The target is acyl carrier protein from Metakinetoplastina: MLRVAPRAAVVLAASHRCYADHSESATRSGQYLLNKDDVLTRVLEVVKNFEKVDAAKVTPESHFINDLGLDSLDVVEVVMALEQEFILDIPDHDAEKIQSIQDAVEYIAQNPMSK

The starting binder is an antibody Fv: VH: QVQLVQSGAEVKKPGSSVKVSCKASGGSISDFALSWVRQAPGQGLEWMGWIIPIYGSTNYAQKFQGRVIITADESSNTAYMELNSLKSEDTAVYYCAKRGGSYSGGSAFEARRPLDIWGQGTMVTVSS VL: DIVLTQTPLSLPVSLGDQASISCRSSQSLPPHILLRLLHWYLQKPGQSPKLLIYKGSNRASGVPDRFSGSGSGTDFTLKISRVEAEDLGVYFCSQGAKGFRLTFGAGTKLELK

Co-folded model of the target and the binder:
Amino acid sequence: MLRVAPRAAVVLAASHRCYADHSESATRSGQYLLNKDDVLTRVLEVVKNFEKVDAAKVTPESHFINDLGLDSLDVVEVVMALEQEFILDIPDHDAEKIQSIQDAVEYIAQNPMSK
Amino acid sequence: QVQLVQSGAEVKKPGSSVKVSCKASGGSISDFALSWVRQAPGQGLEWMGWIIPIYGSTNYAQKFQGRVIITADESSNTAYMELNSLKSEDTAVYYCAKRGGSYSGGSAFEARRPLDIWGQGTMVTVSS
Amino acid sequence: DIVLTQTPLSLPVSLGDQASISCRSSQSLPPHILLRLLHWYLQKPGQSPKLLIYKGSNRASGVPDRFSGSGSGTDFTLKISRVEAEDLGVYFCSQGAKGFRLTFGAGTKLELK
């Protein structure tokens, strides 16, 4: 047998890629310098550790205001905590668009300055 | 183009209160975060607190907690700082200053910007 | 809670000198965040403070390029390459903290020898 790509681990990676097709638009605009699953894990930890957030309510789809009950100033502090984690300086114009876990992951994963 | 114009100088007795006004023009007071900063004669700058009128939120420096009340009246486009139980050590020039850019268009992210527009200051003298 | 330590408190100069003013932060945050939160103000005699440098190194509108700011870790520096008479006054650093609170340094008075 040749080296077979479709193993259980490869299938998980493939389904991750399929799920992330829109987020894998790195083929069209720029590369994701960080693995999106790793970014998601780190974003989830930042948000779960935020003082006003009930960690049990946090999901990959959570909206900061609508689902987690944060106000607009709390969102500013969450974005600043993400800038700490990923060593970023997010311009206000871009930061204003980050309203959910998904928004944060997409921005951070495509940003070439993320660490 | 935003301008902040403060009320005139005041002379107060110990134990009384003062309320300094800060009227905005060239923009709505609800569109920015506004801080109060004081400066005793020959001394440095001391931050007292901020208000973000659109959220009705305030935050006060610990030194002034319980003595300072910062408010805003959107209908008159004016912010106020009230300092109670005045002591001679409260003799200072009191400034209002806004955070953020010089344009209206209020975003919560403006709260992380420097103080870019300052009022002219209001001298408050506390003496018996 | 945060302390900004400015040095020197008084800086006598001759016109045309290079001047350097330091600010040290007591905050325990990553350097890139500390830099973003650090600003410099100039208060000329009899005037309100005016924003000079923001986010550690960006000149405010109308500020000449002889002013520059930089930072390393918790240490921040304002430099004036050639002091002019209009530069005299008191320089304050400020830094933001949690809850969008502010702290000022004690100030550095730039004055003629």
């Amino acid at each position: 047998m040749l080296r077979v790509a479709p193993r259980a681990a490869v299938v998980l990676a493939a389904s991750h890629r399929c799920y992330a097709d829109h987020s894998e638009s790195a083929t069209r605009s720029g590369q994701y310098l960080l693995n999106k699953d790793d970014v998601l894990t780190r974003v989830l930890e930042v948000v779960k550790n935020f003082e006003k957030v009930d960690a049990a309510k946090v999901t990959p789809e959570s909206h900061f205001i609508n689902d987690l009950g944060l106000d607009s100033l709390d969102v500013v502090e969450v974005v600043m905590a993400l800038e700490q984690e990923f060593i970023l300086d997010i311009p206000d114009h871009d930061a204003e668009k980050i309203q959910s876990i998904q928004d944060a992951v997409e921005y951070i994963a495509q940003n070439p300055m993320s660490k | 183009q935003v301008q902040l114009v403060q009320s005139g100088a005041e002379v107060k007795k110990p134990g009384s209160s003062v309320k300094v006004s800060c009227k905005a023009s060239g923009g709505s007071i609800s569109d920015f975060a506004l801080s109060w900063v004081r400066q005793a004669p020959g001394q440095g700058l001391e931050w007292m607190g901020w208000i973000i009128p659109i959220y009705g939120s305030t935050n006060y420096a610990q030194k002034f907690q319980g003595r300072v009340i910062i408010t805003a009246d959107e209908s008159s486009n004016t912010a106020y700082m009230e300092l109670n139980s005045l002591k001679s050590e409260d003799t200072a020039v009191y400034y209002c200053a806004k955070r953020g850019g010089s344009y209206s268009g209020g975003s919560a992210f403006e709260a992380r910007r420097p103080l870019d527009i300052w009022g002219q200051g209001t001298m408050v003298t506390v003496s018996s | 809670d945060i302390v900004l330590t400015q040095t020197p408190l008084s800086l006598p100069v001759s016109l045309g000198d290079q001047a350097s003013i330091s600010c040290r932060s007591s905050q325990s945050l990553p350097p890139h965040i500390l830099l973003r939160l650090l600003h410099w103000y100039l208060q000329k005699p009899g005037q309100s403070p005016k924003l000079l440098i923001y986010k550690g190194s960006n000149r405010a509108s109308g500020v000449p390029d002889r002013f520059s700011g930089s930072g390393s870790g918790t240490d921040f520096t304002l430099k004036i390459s050639r002091v002019e008479a209009e530069d005299l006054g008191v320089y304050f650093c400020s830094q933001g903290a949690k809850g969008f609170r502010l702290t000022f340094g004690a100030g550095t008075k730039l004055e003629l020898k």

Binder residues carry the prefix HC or LC for the heavy or light chain, and residues without a prefix belong to the target. Numbering runs sequentially along each chain and follows no antibody scheme. Every structure and outcome here is computed rather than measured, with effects on binding inferred from how the modelled interfaces score.

The site is a largely helical hydrophobic patch, formed by Leu73, Val76, Val79, Met80 and Ala95, with an acidic border. In the starting model, HC Phe109 of CDR-H3 and LC Phe100 of CDR-L3 cover much of the patch, while HC Trp50 and HC Ile52 of CDR-H2 meet Leu73. CDR-L1 lies against Glu83, Gln84 and the loop from Ile87 to Asp89. Basic binder side chains form salt bridges with Glu51, Glu83, Asp89 and Asp92. Each mutant is compared with the parent sequence, meaning the best design up to that point.

The first mutant, LC Pro30→Leu in CDR-L1, has higher predicted affinity. The proline rests against Gln84. The leucine keeps that contact, reaches Ile87 and forms a hydrogen bond to Gln84 through its backbone. Replacing proline frees a backbone amide and relaxes a conformational constraint, which may let the loop settle closer. Consistent with this, LC Leu29 now meets Gln84 and LC His32 meets Asp89. The gain comes even though HC Phe109 leaves Asp92 and HC Arg112 loses its salt bridge with Glu83 and its hydrogen bond to the Ile90 backbone. This mutant becomes the parent sequence.

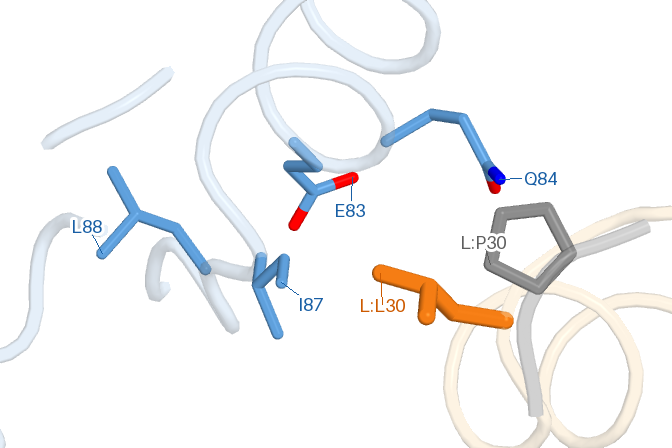
LC Pro30→Leu beside Glu83, Gln84, Ile87 and Leu88, with the old side chain in gray, the new one in orange and target residues in blue. Only one of the repeated predictions is pictured each time, with dashes for its possible hydrogen bonds; the description keeps to bonds found in a majority of the models.

LC Ile33→His, in the same loop, ranks lower and is not kept. Histidine lies against Glu83 and Gln84 as isoleucine does, and adds hydrogen bonds to the backbone of Gln84 and Leu88. CDR-H3 also gains some packing. However, the backbone bond from LC Leu30 to Gln84 disappears, and LC Phe100 parts from Met80. The new polar bonds may not repay these losses and the cost of stripping water from the imidazole.

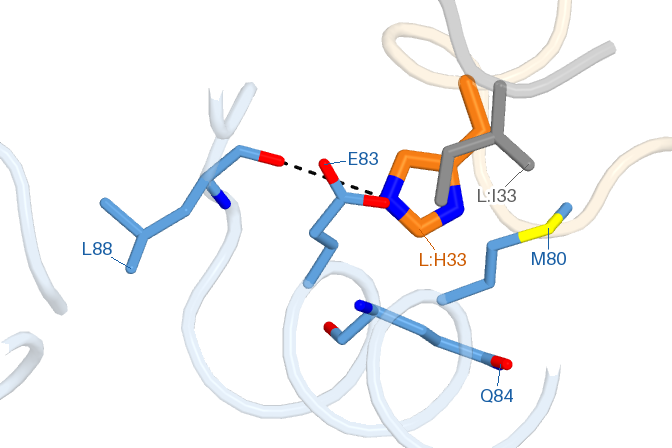
LC Ile33→His with Met80, Glu83, Gln84 and Leu88.

HC Phe109→Trp in CDR-H3 is predicted to strengthen binding. Both rings cover Val76, Val79 and Ala95, but the larger indole exchanges contact with Glu96 for contact with Met80. Fuller coverage of the nonpolar patch plausibly outweighs the packing lost between HC Tyr55 and Ser72 and between HC Ser107 and Glu96. The tryptophan joins LC Leu30 in the parent sequence.

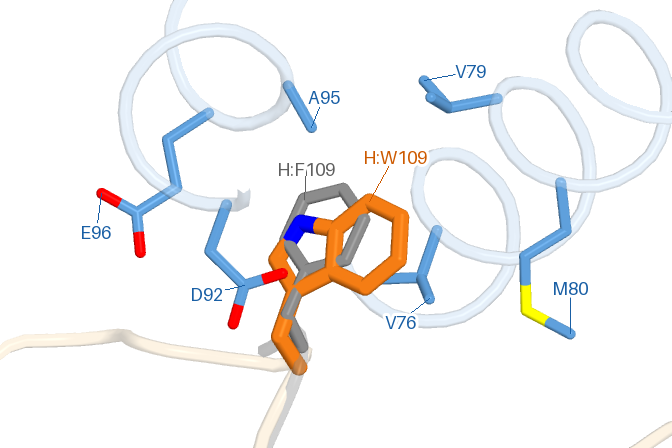
HC Phe109→Trp among Val76, Val79, Met80, Asp92, Ala95 and Glu96.

A mutant combining LC His32→Gly, LC Arg36→His and LC Gly99→Asn is a far poorer predicted binder and is set aside. LC His32 bonds to the Leu88 backbone and leans on Asp89, whereas glycine makes no lasting contact. The salt bridge from LC Arg36 to Asp89 dwindles to a marginal touch with the shorter, mostly neutral histidine. In CDR-L3, LC Asn99 preserves the backbone hydrogen bond to Glu77. The loosened hold on the target loop is the likeliest cause, although the substitutions are not separated here.

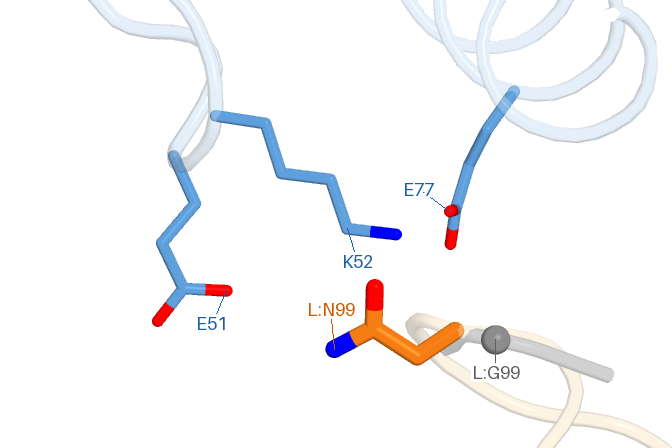
LC Gly99→Asn near Glu51, Lys52 and Glu77.

Together, LC Leu29→Thr, LC Ile33→Ser and LC Phe100→Val are strongly disfavored by the calculation. In the parent sequence, which stays in place, LC Leu29 and LC Ile33 both touch Gln84, and LC Phe100 spans Leu73, Val76, Glu77 and Met80. The mutant cannot be placed reliably on the target, so its contacts are unknown. Every replacement is smaller, and the combined loss of nonpolar surface is a reasonable suspect.

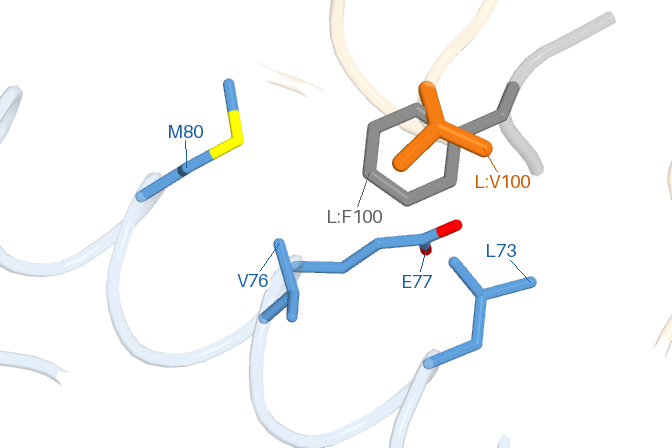
LC Phe100→Val shown with Leu73, Val76, Glu77 and Met80.

LC Ser28→Ala leaves predicted affinity essentially unchanged. Either side chain only grazes Gln84, so the hydroxyl appears to contribute little at this edge of CDR-L1. The parent sequence retains serine.

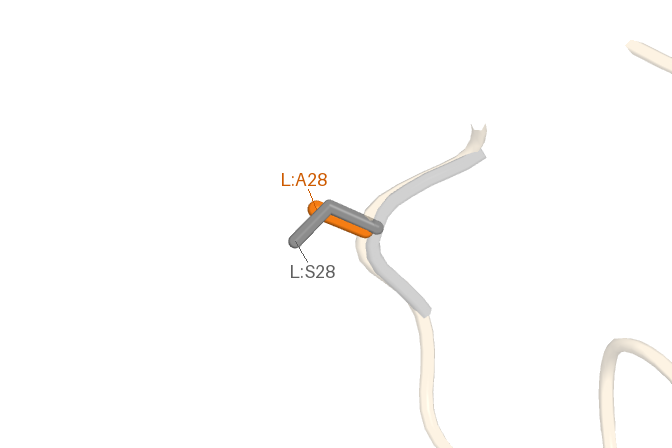
LC Ser28→Ala, with no target residue near enough to be drawn.

With LC Leu30→Gly, LC Ile33→Val and LC Leu37→Trp, the design ranks far lower. Glycine gives up the packing against Gln84 and Ile87 along with the backbone hydrogen bond. Valine loses the isoleucine's contact with Gln84 and only brushes Met80 and Glu83. Tryptophan does sit against Met80, which LC Leu37 scarcely reaches, but the bond from LC His32 to Leu88 and the salt bridge from LC Lys98 to Glu51 both vanish. Added bulk at Met80 apparently cannot make up for a poorly seated CDR-L1, and none of these substitutions is kept.

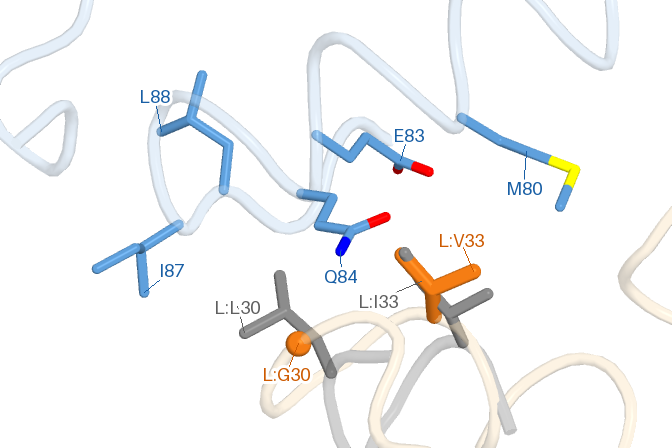
LC Ile33→Val and LC Leu30→Gly with Met80, Glu83, Gln84, Ile87 and Leu88.

Predicted affinity is much lower when the reversion HC Trp109→Phe accompanies LC His32→Pro and LC Lys98→Gly. Phenylalanine releases Met80 and returns to Asp92 and Glu96. Proline cannot donate the histidine's hydrogen bond to Leu88 and only skims Ile87, while glycine removes the charge that pairs with Glu51. LC Leu30 also loses its backbone bond to Gln84. HC Arg112 regains Met80 and Glu83, and LC Arg36 draws against Asp89, without rescuing the mutant. Any of the substitutions could contribute to the decline, and the parent sequence stands.

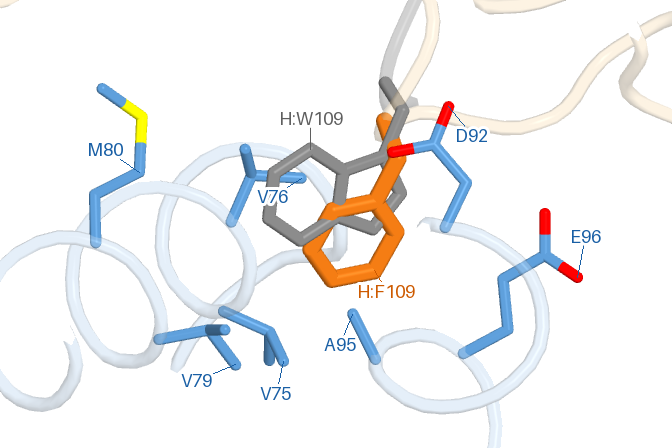
HC Trp109→Phe with nearby Val76, Val79, Met80, Asp92, Ala95 and Glu96.

LC Gly99→Ala ranks about level with the parent sequence and is not adopted. The hydrogen bond to Glu77 comes from the binder backbone and survives the added methyl group. The position therefore seems to have room for a side chain, though a methyl brings no evident benefit.

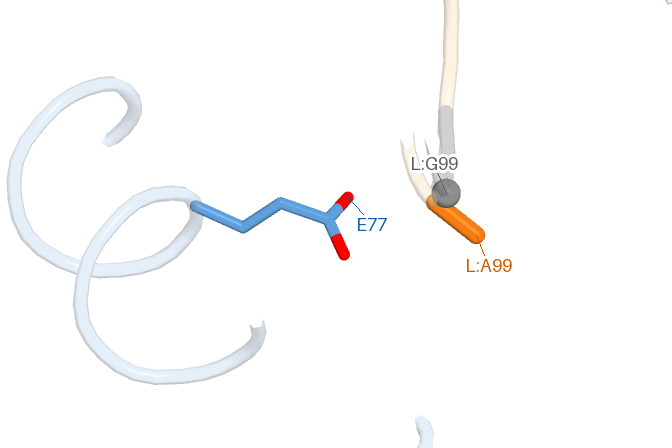
LC Gly99→Ala next to Glu77.

The combination of HC Ser107→Arg, HC Ala111→Met and LC Ser28→Thr is predicted to weaken binding and is dropped. HC Ser107 lightly touches Glu96, yet arginine finds no stable partner there despite its complementary charge. Methionine turns a glancing contact with Leu73 into real packing, while LC Thr28 remains at the fringe of Gln84. Elsewhere, LC Phe100 loses Met80. That loss may matter, but the contacts do not single out a responsible substitution.

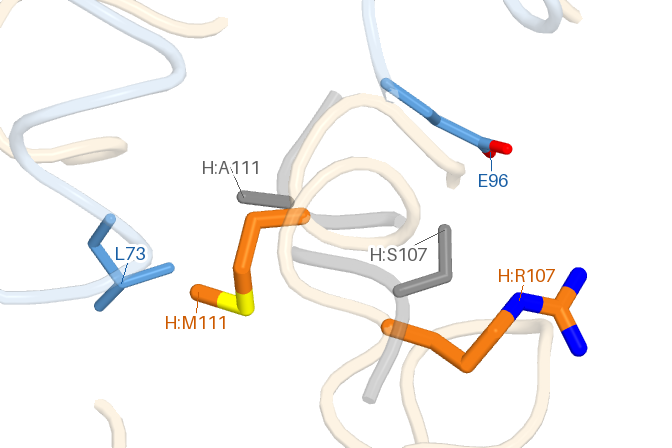
HC Ala111→Met and HC Ser107→Arg with Leu73 and Glu96.

HC Ile52→Ala in CDR-H2 gives a poorer predicted binder, so isoleucine stays. In the parent sequence this side chain makes only faint contact with Leu73, and alanine makes none that persists, although HC Tyr55 recovers Ser72. Such small changes explain the result poorly. The isoleucine may help support neighbouring binder residues.

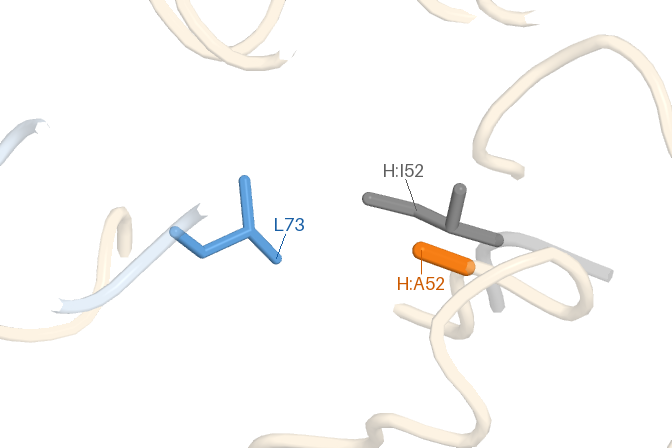
HC Ile52→Ala beside Leu73.

The calculation strongly disfavors LC Leu29→Val, and leucine is retained. Leucine lies snugly against Gln84, whereas the shorter valine hardly reaches it, and no other contact changes. The penalty is large for so local a difference. It suggests that reach matters here, and perhaps that branching close to the backbone distorts CDR-L1. Both readings would also fit the earlier mutant containing LC Thr29.

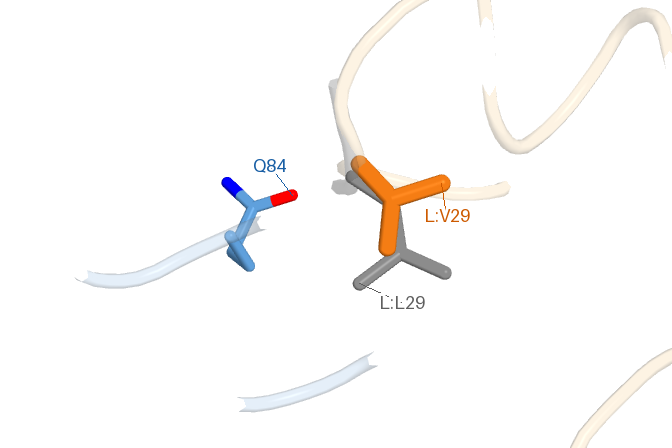
LC Leu29→Val beside Gln84.

A mutant carrying HC Ser30→Asn, HC Trp109→Phe and HC Glu110→Phe ranks far below the parent sequence and is discarded. Neither HC position 30 in CDR-H1 nor HC position 110 in CDR-H3 holds the target before or after substitution. HC Phe109 again trades Met80 for Asp92 and Glu96. Contacts return at Ser72, Glu83 and Glu96, but LC Ile33 leaves Gln84 and LC Phe100 leaves Met80. The earlier single substitution suggests that losing tryptophan explains part of the decline, and the other changes may act through loop shape.

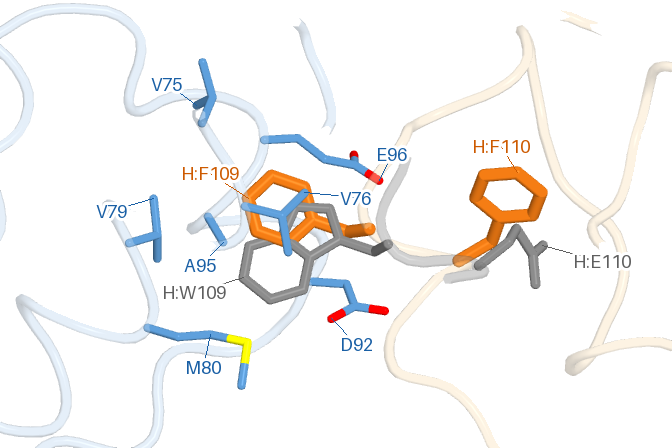
HC Trp109→Phe and HC Glu110→Phe with Val76, Val79, Met80, Asp92, Ala95 and Glu96.

Introducing LC Leu29→Phe, LC Arg36→Lys and LC Gly99→Arg is favored by the calculation. Phenylalanine maintains the packing against Gln84, and lysine maintains the salt bridge with Asp89. Arginine keeps the backbone bond to Glu77, lies along Leu73 and forms salt bridges with Asp71 and Asp74. Its aliphatic stem and charged tip suit a place where nonpolar surface meets carboxylates. Packing also returns between HC Tyr55 and Ser72, HC Ser107 and Glu96, and LC His32 and Leu88. Although arginine makes the most visible new contacts, the improvement can be assigned only to the whole set, which is carried forward.

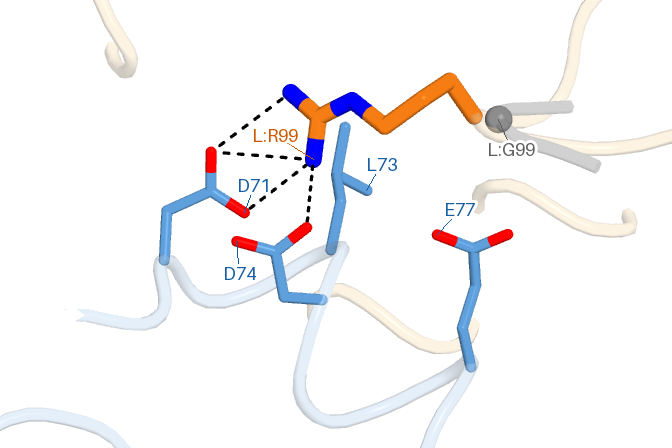
LC Gly99→Arg with Asp71, Leu73, Asp74 and Glu77.

The best design thus carries HC Phe109→Trp, LC Leu29→Phe, LC Pro30→Leu, LC Arg36→Lys and LC Gly99→Arg. It ranks far above the starting binder, and its interface is predicted with confidence.

Its sequence is: VH: QVQLVQSGAEVKKPGSSVKVSCKASGGSISDFALSWVRQAPGQGLEWMGWIIPIYGSTNYAQKFQGRVIITADESSNTAYMELNSLKSEDTAVYYCAKRGGSYSGGSAWEARRPLDIWGQGTMVTVSS VL: DIVLTQTPLSLPVSLGDQASISCRSSQSFLPHILLKLLHWYLQKPGQSPKLLIYKGSNRASGVPDRFSGSGSGTDFTLKISRVEAEDLGVYFCSQGAKRFRLTFGAGTKLELK

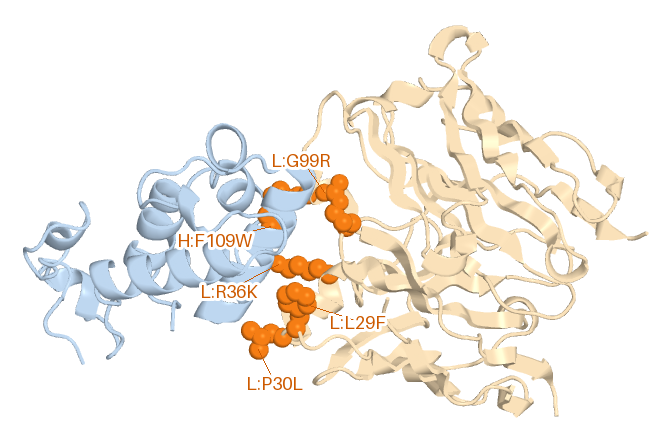
The whole final complex, with the target in pale blue, the binder in pale orange and the side chains that differ from the start as orange spheres.

Against this target, the predictions favor an aromatic centre over the hydrophobic patch. Tryptophan is preferred to phenylalanine at HC 109, where it covers Val76, Val79, Met80 and Ala95. LC Phe100 spans the surface from Leu73 to Met80, and HC Trp50 and HC Tyr55 close around Leu73, with HC Ile52 worth retaining nearby. Around Gln84 and the following target loop, the favored CDR-L1 has leucine or phenylalanine at LC 29, leucine at LC 30, isoleucine at LC 33, and a histidine at LC 32 that bonds to the Leu88 backbone.

At the acidic border, the highest-ranked model places long basic side chains where they reach a partner: LC Lys36 at Asp89, LC Lys98 at Glu51, LC Arg99 at Asp71 and Asp74, and HC Arg112 at Asp92. Support for these pairs comes from modelled contacts and combined mutants, so their individual worth is uncertain. The predictions argue against shortening the hydrophobic side chains that meet the target, placing a polar residue at LC 33, stripping away the light chain's polar anchors, or assuming that positive charge anywhere near an acid will form a salt bridge.